Fitting a nanobody to a bacterial tetratricopeptide repeat protein

The site on this bacterial tetratricopeptide repeat protein is mostly helical and mixes nonpolar side chains with charged and polar ones. A binder, here a nanobody, faces the problem of covering greasy surface without burying polar groups that have no partner.

Target sequence: MDPEDLADEYVRKADTLAAAKRYEEALGVYDMAVGVYPDCTEAWTGKGNVLRLQGKRREALECVESALEIGLSPVAETLRDILVDELRREGVIR

Starting nanobody: QVQLQESGGGLVQAGGSLRLSCAVSGSIFSFNLVGWYRQAPGKQREFVASINSGGSTLYRDSVKGRFTISRDNAKNTVYLQMNSLKPEDTAVYYCNAARLSGSGGGLFEDYWGQGTQVTVSS

Predicted complex (target, then binder):
Amino acid sequence: MDPEDLADEYVRKADTLAAAKRYEEALGVYDMAVGVYPDCTEAWTGKGNVLRLQGKRREALECVESALEIGLSPVAETLRDILVDELRREGVIR
Amino acid sequence: QVQLQESGGGLVQAGGSLRLSCAVSGSIFSFNLVGWYRQAPGKQREFVASINSGGSTLYRDSVKGRFTISRDNAKNTVYLQMNSLKPEDTAVYYCNAARLSGSGGGLFEDYWGQGTQVTVSS
């Protein structure tokens, strides 16, 4: 199985764990996805959103920025906007 | 259930303009991201333009300055104004609407329209 296909399989598993609110397990599986295919945009955005749900918004933003460095991603741009807005409402950034 | 209906495609000469519309059933406010993709024969589907719920827009580099995405929230409709059309813009154009899943799995749920043909003759 090529690395991109394997990473996609990991993303599907991680998404399932995240949907069950098993966040630490989901993060571990997203990390496996980026480990086999570092350019897996969906793994970075998925990890970022789980970190956001845990309240770790600065860490989430780092993941989203990694997705955006790979290439165009409307999903990553939108998640970044959500995170920036949440951080501003909390007074963490300007 | 969510339905997306595109309209406004057709045949136009190079340099011409078209405006695509995407009517979203229900409320467009339930989506974080609405946008346009296109697929030419023998090619992979590619991103064209998007607008998110905060009004931020994103464009494929090859269409910047020629295409403008906008939305009319009262009509639950997203528009793609396409100016200075080129033969390479010929494709089926698809509307996509996406939202964060309620479970928060990091995956946007998305919905696709049926597509509208745009053909640009030289």
């Amino acid at each position: 199985m090529d690395p991109e296909d394997l990473a996609d399989e990991y993303v599907r598993k991680a998404d399932t764990l995240a949907a069950a609110k098993r966040y630490e397990e989901a993060l571990g599986v997203y990390d496996m996805a980026v480990g086999v295919y570092p350019d897996c945009t969906e793994a970075w955005t998925g990890k970022g959103n789980v970190l956001r749900l845990q309240g770790k918004r600065r860490e989430a933003l780092e993941c989203v920025e990694s997705a955006l460095e790979i290439g165009l991603s409307p999903v990553a741009e939108t998640l970044r906007d959500i995170l920036v807005d949440e951080l501003r409402r909390e007074g963490v950034i300007r | 259930q969510v339905q997306l209906q595109e309209s406004g495609g057709g045949l136009v000469q190079a340099g011409g303009s078209l405006r695509l519309s995407c009517a979203v059933s229900g409320s467009i406010f339930s989506f974080n991201l609405v946008g346009w993709y296109r697929q030419a024969p023998g090619k992979q589907r590619e991103f064209v333009a998007s607008i998110n719920s905060g009004g931020s827009t994103l464009y494929r580099d090859s269409v910047k300055g020629r295409f403008t995405i906008s939305r009319d929230n009262a009509k639950n409709t997203v528009y793609l104004q396409m100016n200075s059309l080129k033969p390479e813009d010929t494709a089926v154009y698809y509307c996509n609407a996406a939202r964060l899943s309620g479970s928060g799995g990091g995956l946007f749920e998305d919905y696709w329209g049926q597509g509208t043909q745009v053909t640009v003759s030289s």

All structures and binding outcomes here are computed, and none is measured. Numbering runs sequentially along each chain, without an antibody scheme. Each candidate is compared with the current lead and replaces it only if it does better.

At the start, the nanobody's L33 (CDR1), F47 (framework) and L58 (CDR2) surround target P74, while N52 and S56 in CDR2 hydrogen-bond to target D81. In CDR3, L100 rests on target I82, L107 on target D15, and F108 on target V75 and T78.

Q: Is the binder improved by L100→M + L107→V?

A: It appears not; predicted binding hardly changes. Flexible, nonpolar methionine takes over leucine's contact with target I82. The shorter V107 gives up firm packing on target D15 and only grazes it, along with target Y30 and N49.

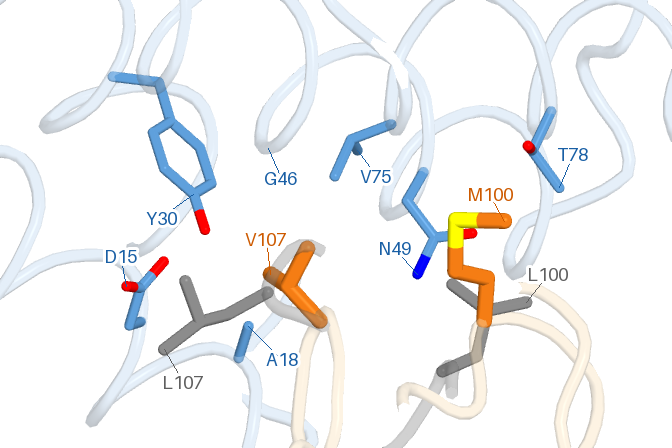
L100→M + L107→V near target D15, Y30 and N49, with old side chains gray, new ones orange and target residues blue. Throughout, dashed lines are the polar contacts of just the one model drawn; some don't hold up in repeat predictions, and the text doesn't count them.

Q: If we make N52→R + G105→R + F108→V, do we lose affinity?

A: Yes, predicted affinity falls sharply. The mutations replace a hydrogen-bond partner of target D81, a CDR3 glycine skimming target A18 and A19, and the ring on target V75 and T78. No reliable pose emerges, so the new contacts are unknown.

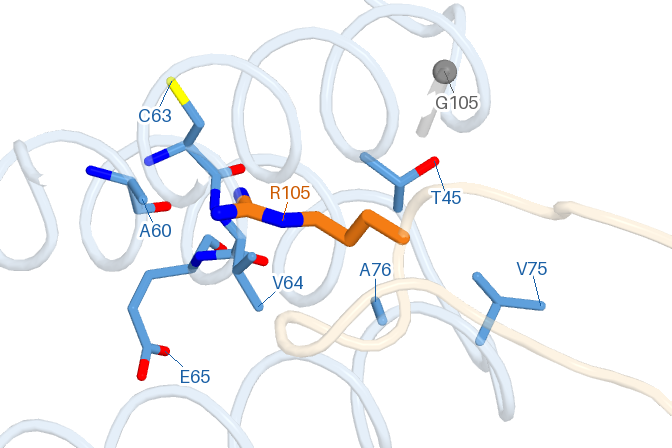
G105→R, laid onto the earlier pose, with target residues including T45, V64 and V75.

Q: Is Y59→L + S103→I harmful or helpful to the complex?

A: Neither; it is modelled as roughly neutral. Position 59 in CDR2 brushes target L72 with either side chain. I103 in CDR3 just reaches target A19, and binder L107 picks up target N49, without evident benefit.

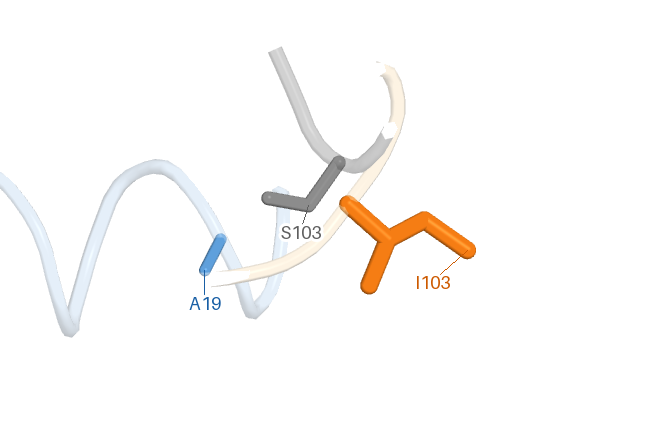
S103→I beside target A19.

Q: Would an S56→H + F108→Y variant lose grip on the target?

A: No, its predicted grip stays about the same. Histidine preserves serine's hydrogen bond to target D81 and also packs against it, while Y108 loses hold of target V75 and T78. Gain and loss may cancel.

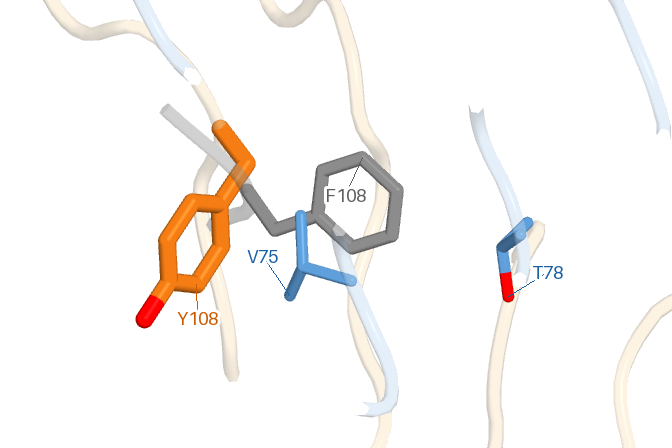
F108→Y with target V75 and T78.

Q: Is the binder improved by L33→F + G104→E + F108→H?

A: It appears not; predicted binding worsens. F33 keeps target P74 and V75 and reaches T78, whereas H108 holds only target V75. In CDR3, E104 loses glycine's light touch on target A18. The added polarity may be costly, but no mutation is isolated.

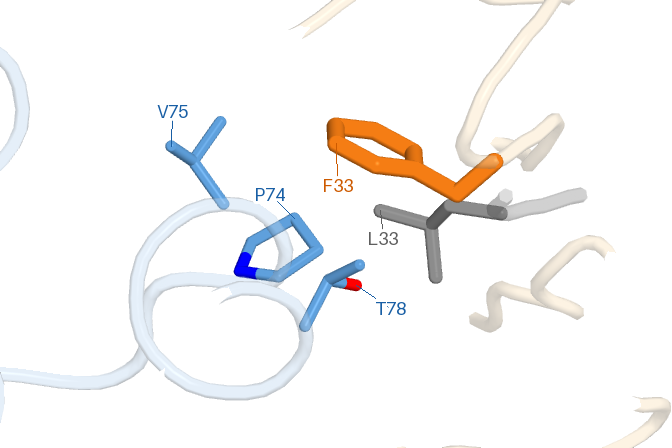
L33→F with target P74, V75 and T78.

Q: If we make S53→N, do we lose affinity?

A: No, affinity is expected to hold. Neither polar side chain at this CDR2 position steadily touches the target, which probably explains the tolerance.

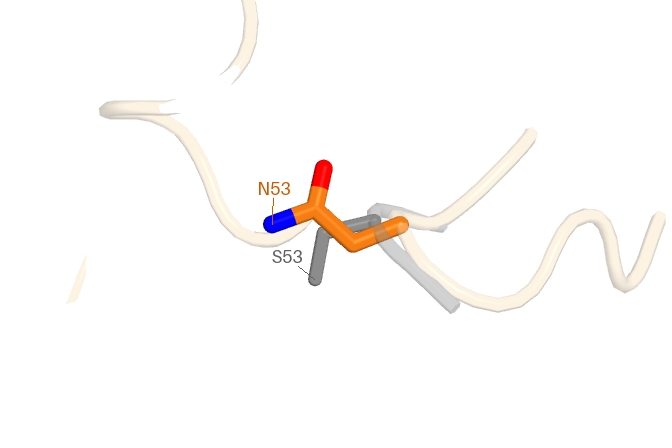
S53→N, with no target residue close enough to draw.

Q: Is S50→L + L58→I harmful or helpful?

A: Very harmful, by prediction. In the current lead's CDR2, S50 grazes target P74 and L58 lies against target L72 and P74. Extra bulk and altered branching may crowd this patch, but the candidate cannot be placed with confidence.

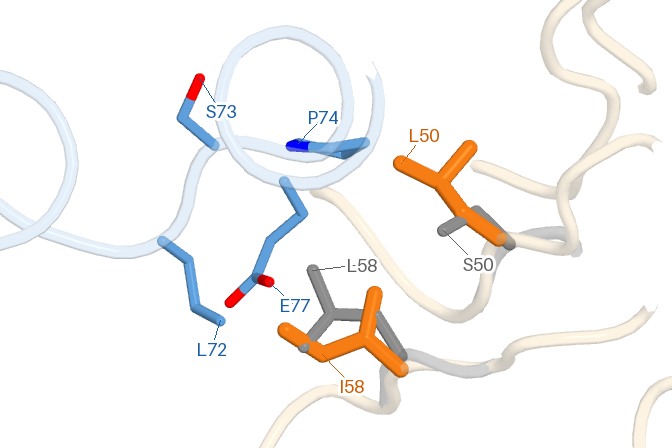
S50→L + L58→I, laid onto the earlier pose, with target L72, S73, P74 and E77.

Q: Would a T57→I variant lose grip?

A: No, its predicted grip tightens, and it becomes the current lead. This CDR2 position has no lasting target contact before or after. Elsewhere, binder N52 gains a hydrogen bond to target T78, and binder L107 settles against target N49 and V75, suggesting an indirect effect.

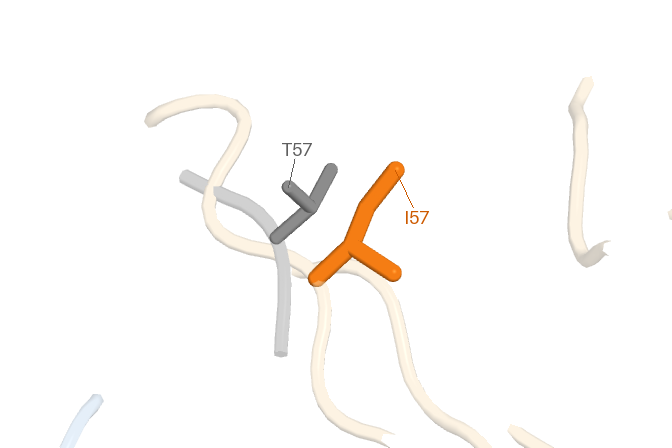
T57→I, with no target residue in drawing range.

Q: Is the binder improved by S56→P + G104→A?

A: It appears not; predicted binding is far worse, with no dependable pose. Beforehand, S56 lightly touches target D81, and G104 skims target A18, A19 and L53. Adding proline and removing glycine both restrict the backbone, so either might distort its loop.

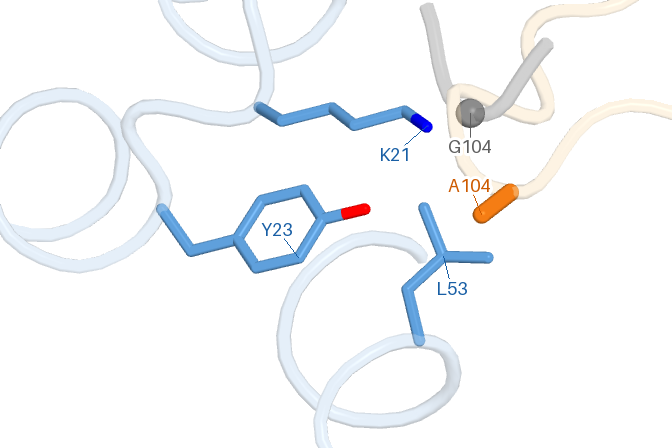
G104→A with target K21, Y23 and L53.

Q: If we make G104→R, do we lose affinity?

A: No, computed affinity is kept. Arginine finds no steady partner, binder L107 leaves target V75 and L79, and binder F108 leaves target T78. The contacts do not explain this tolerance, but position 104 apparently need not be glycine.

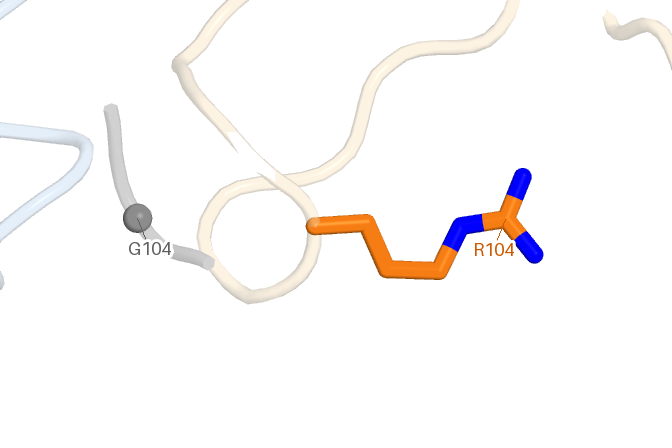
G104→R, with the old binder laid onto the new pose and no target residue near enough to draw.

Q: Is L58→P + L107→F harmful or helpful?

A: Harmful, in the model. Proline only skims target L72, P74 and E77, where leucine packs closely. F107 trades target N49, V75 and L79 for D15, A18 and A19, and binder S56 gains a hydrogen bond to target E77. Looser packing at 58 is a plausible cause, though not isolated.

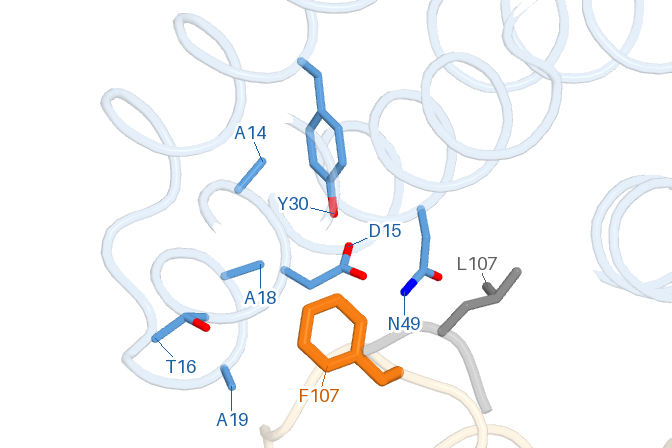
L107→F with target residues including D15, A18, A19 and N49.

Q: Would an L58→Y variant lose grip?

A: Yes, its predicted grip loosens. Tyrosine retains target P74 and E77 but loses L72. A flat ring probably fits this patch less well than leucine's branched tip.

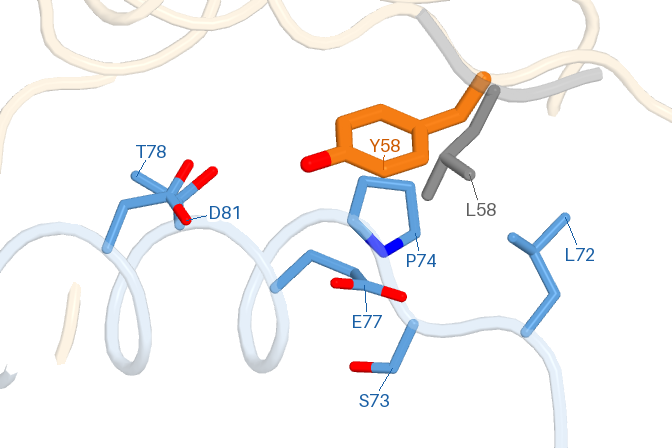
L58→Y with target residues including L72, P74 and E77.

Q: Is the binder improved by N52→S?

A: It appears not; modelled binding weakens. Asparagine's amide bridges target T78 and D81, while serine, probably too short, bonds only to D81. Binder L33 also loses target V75. New contacts from binder N32 and S56 to target I82 and D81, respectively, do not compensate.

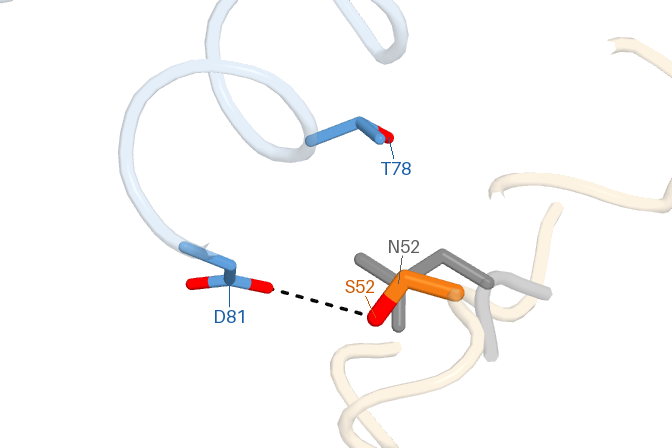
N52→S with target T78 and D81.

Q: If we make L33→I + S56→T, do we lose affinity?

A: No, we gain predicted affinity, and the current lead takes on both mutations. I33 adds target T78 to P74 and V75, and T56 turns a glancing contact with target D81 into a hydrogen bond. Both are beta-branched, and either may steady the fit. In CDR3, the G106 backbone bonds to target N49, F108 gains target L79, and L107 trades target N49, V75 and L79 for D15.

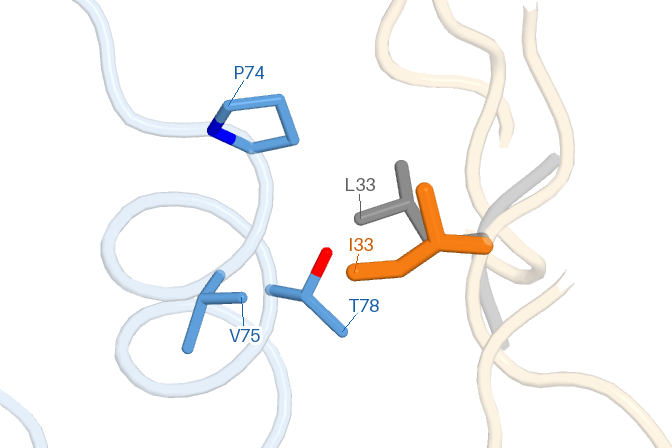
L33→I with target P74, V75 and T78.

Q: Is G54→A + A98→F + G106→K harmful or helpful?

A: Helpful, by prediction, and all three are carried forward. From previously idle positions, A54 in CDR2 meets target D81 and F98 in CDR3 covers target V75. K106 loses the backbone bond to target N49 and just brushes A19. Binder N52, T56 and L100 gain packing on target T78, E77 and L79, respectively. Together, the gains may outweigh binder F108's retreat from target V75, T78 and L79.

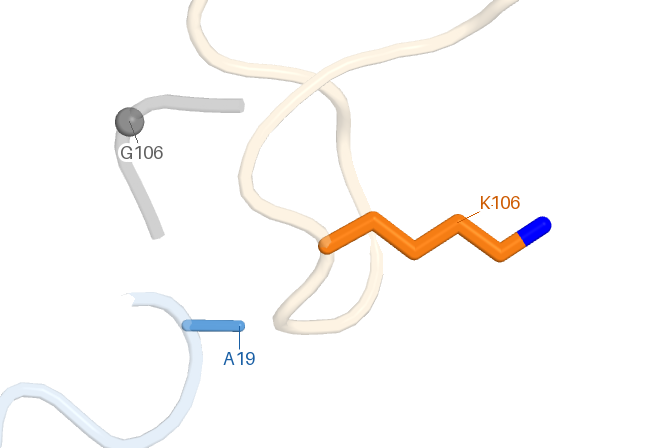
G106→K near target A19, with the old binder laid onto the new pose.

Q: Would an F98→L variant lose grip?

A: Yes, its grip is expected to loosen. Leucine loses the ring's contact with target V75, and binder T56 slips off target E77. Position 98 seems to need reach as well as nonpolar character.

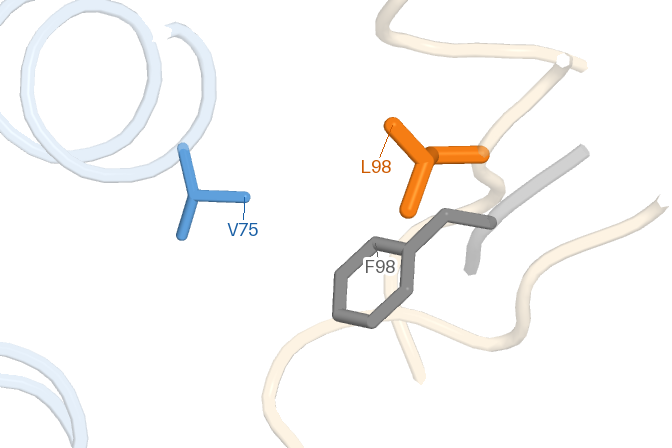
F98→L with target V75.

Q: Is the binder improved by L58→I + L107→T + F108→Y?

A: It appears not; predicted binding worsens greatly. I58 keeps target L72, P74 and E77, and position 108 still grazes target D15. The smaller, polar T107 exchanges target D15 and A19 for L53 while keeping A18. These changes do not readily explain so large a loss.

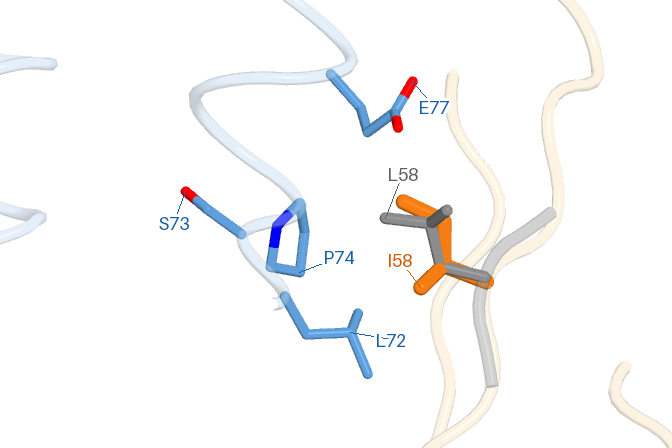
L58→I with target L72, S73, P74 and E77.

Q: If we make A54→G + L107→G, do we lose affinity?

A: Yes, computed affinity drops steeply. Position 54 lets go of target D81, and 107 of target D15, A18 and A19. Binder N52 and T56 lose packing too. New backbone hydrogen bonds, from binder G107 and S101 to target R52 and from binder G105 to target Y23, apparently cannot replace the missing side chains.

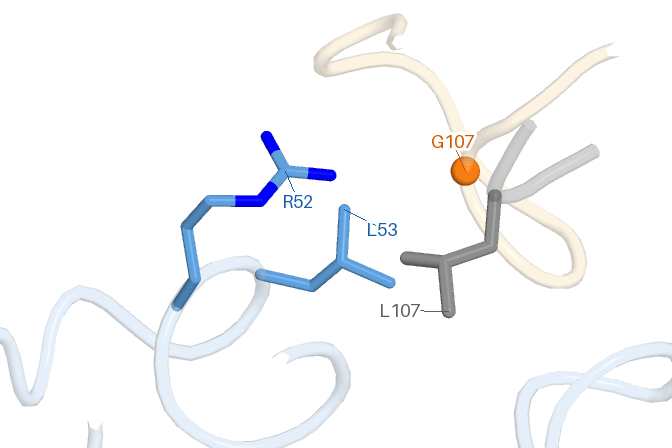
L107→G near target R52 and L53, with the old binder laid onto the new pose.

The best design carries L33→I + G54→A + S56→T + T57→I + A98→F + G106→K. It is predicted to bind far better than the start, through a confidently modelled interface.

Final sequence: QVQLQESGGGLVQAGGSLRLSCAVSGSIFSFNIVGWYRQAPGKQREFVASINSAGTILYRDSVKGRFTISRDNAKNTVYLQMNSLKPEDTAVYYCNAFRLSGSGGKLFEDYWGQGTQVTVSS

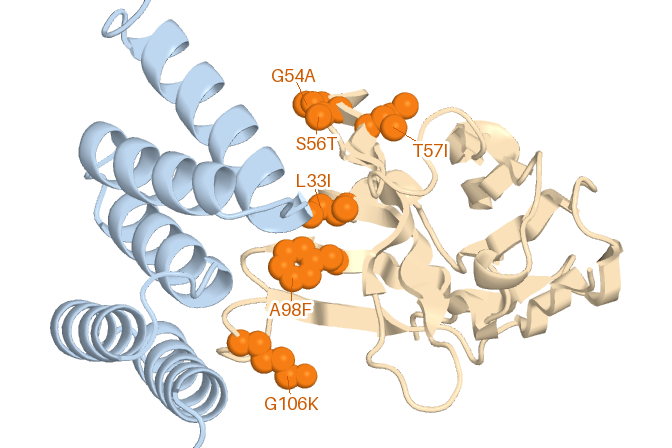
The final complex, with the target pale blue, the binder pale orange and the mutated side chains as orange spheres.

The predictions favor close nonpolar cover over target L72, P74 and V75, supplied by binder I33, F47, L58 and aromatic F98, with small S50 alongside. At target T78 and D81 they favor hydrogen-bonding partners, the amide of binder N52 and the hydroxyl of T56, with A54 packed nearby. Binder leucines 100 and 107 cover target L79 and the D15, A18 and A19 patch, respectively, and I57 seems to help indirectly.

The predictions argue against serine at binder position 52, tyrosine at 58 and leucine at 98. Less certainly, since these mutations come only in combination, they also disfavor proline at 56 or 58, isoleucine at 58, extra bulk at 50 or 52, and stripping 54 and 107 down to glycine.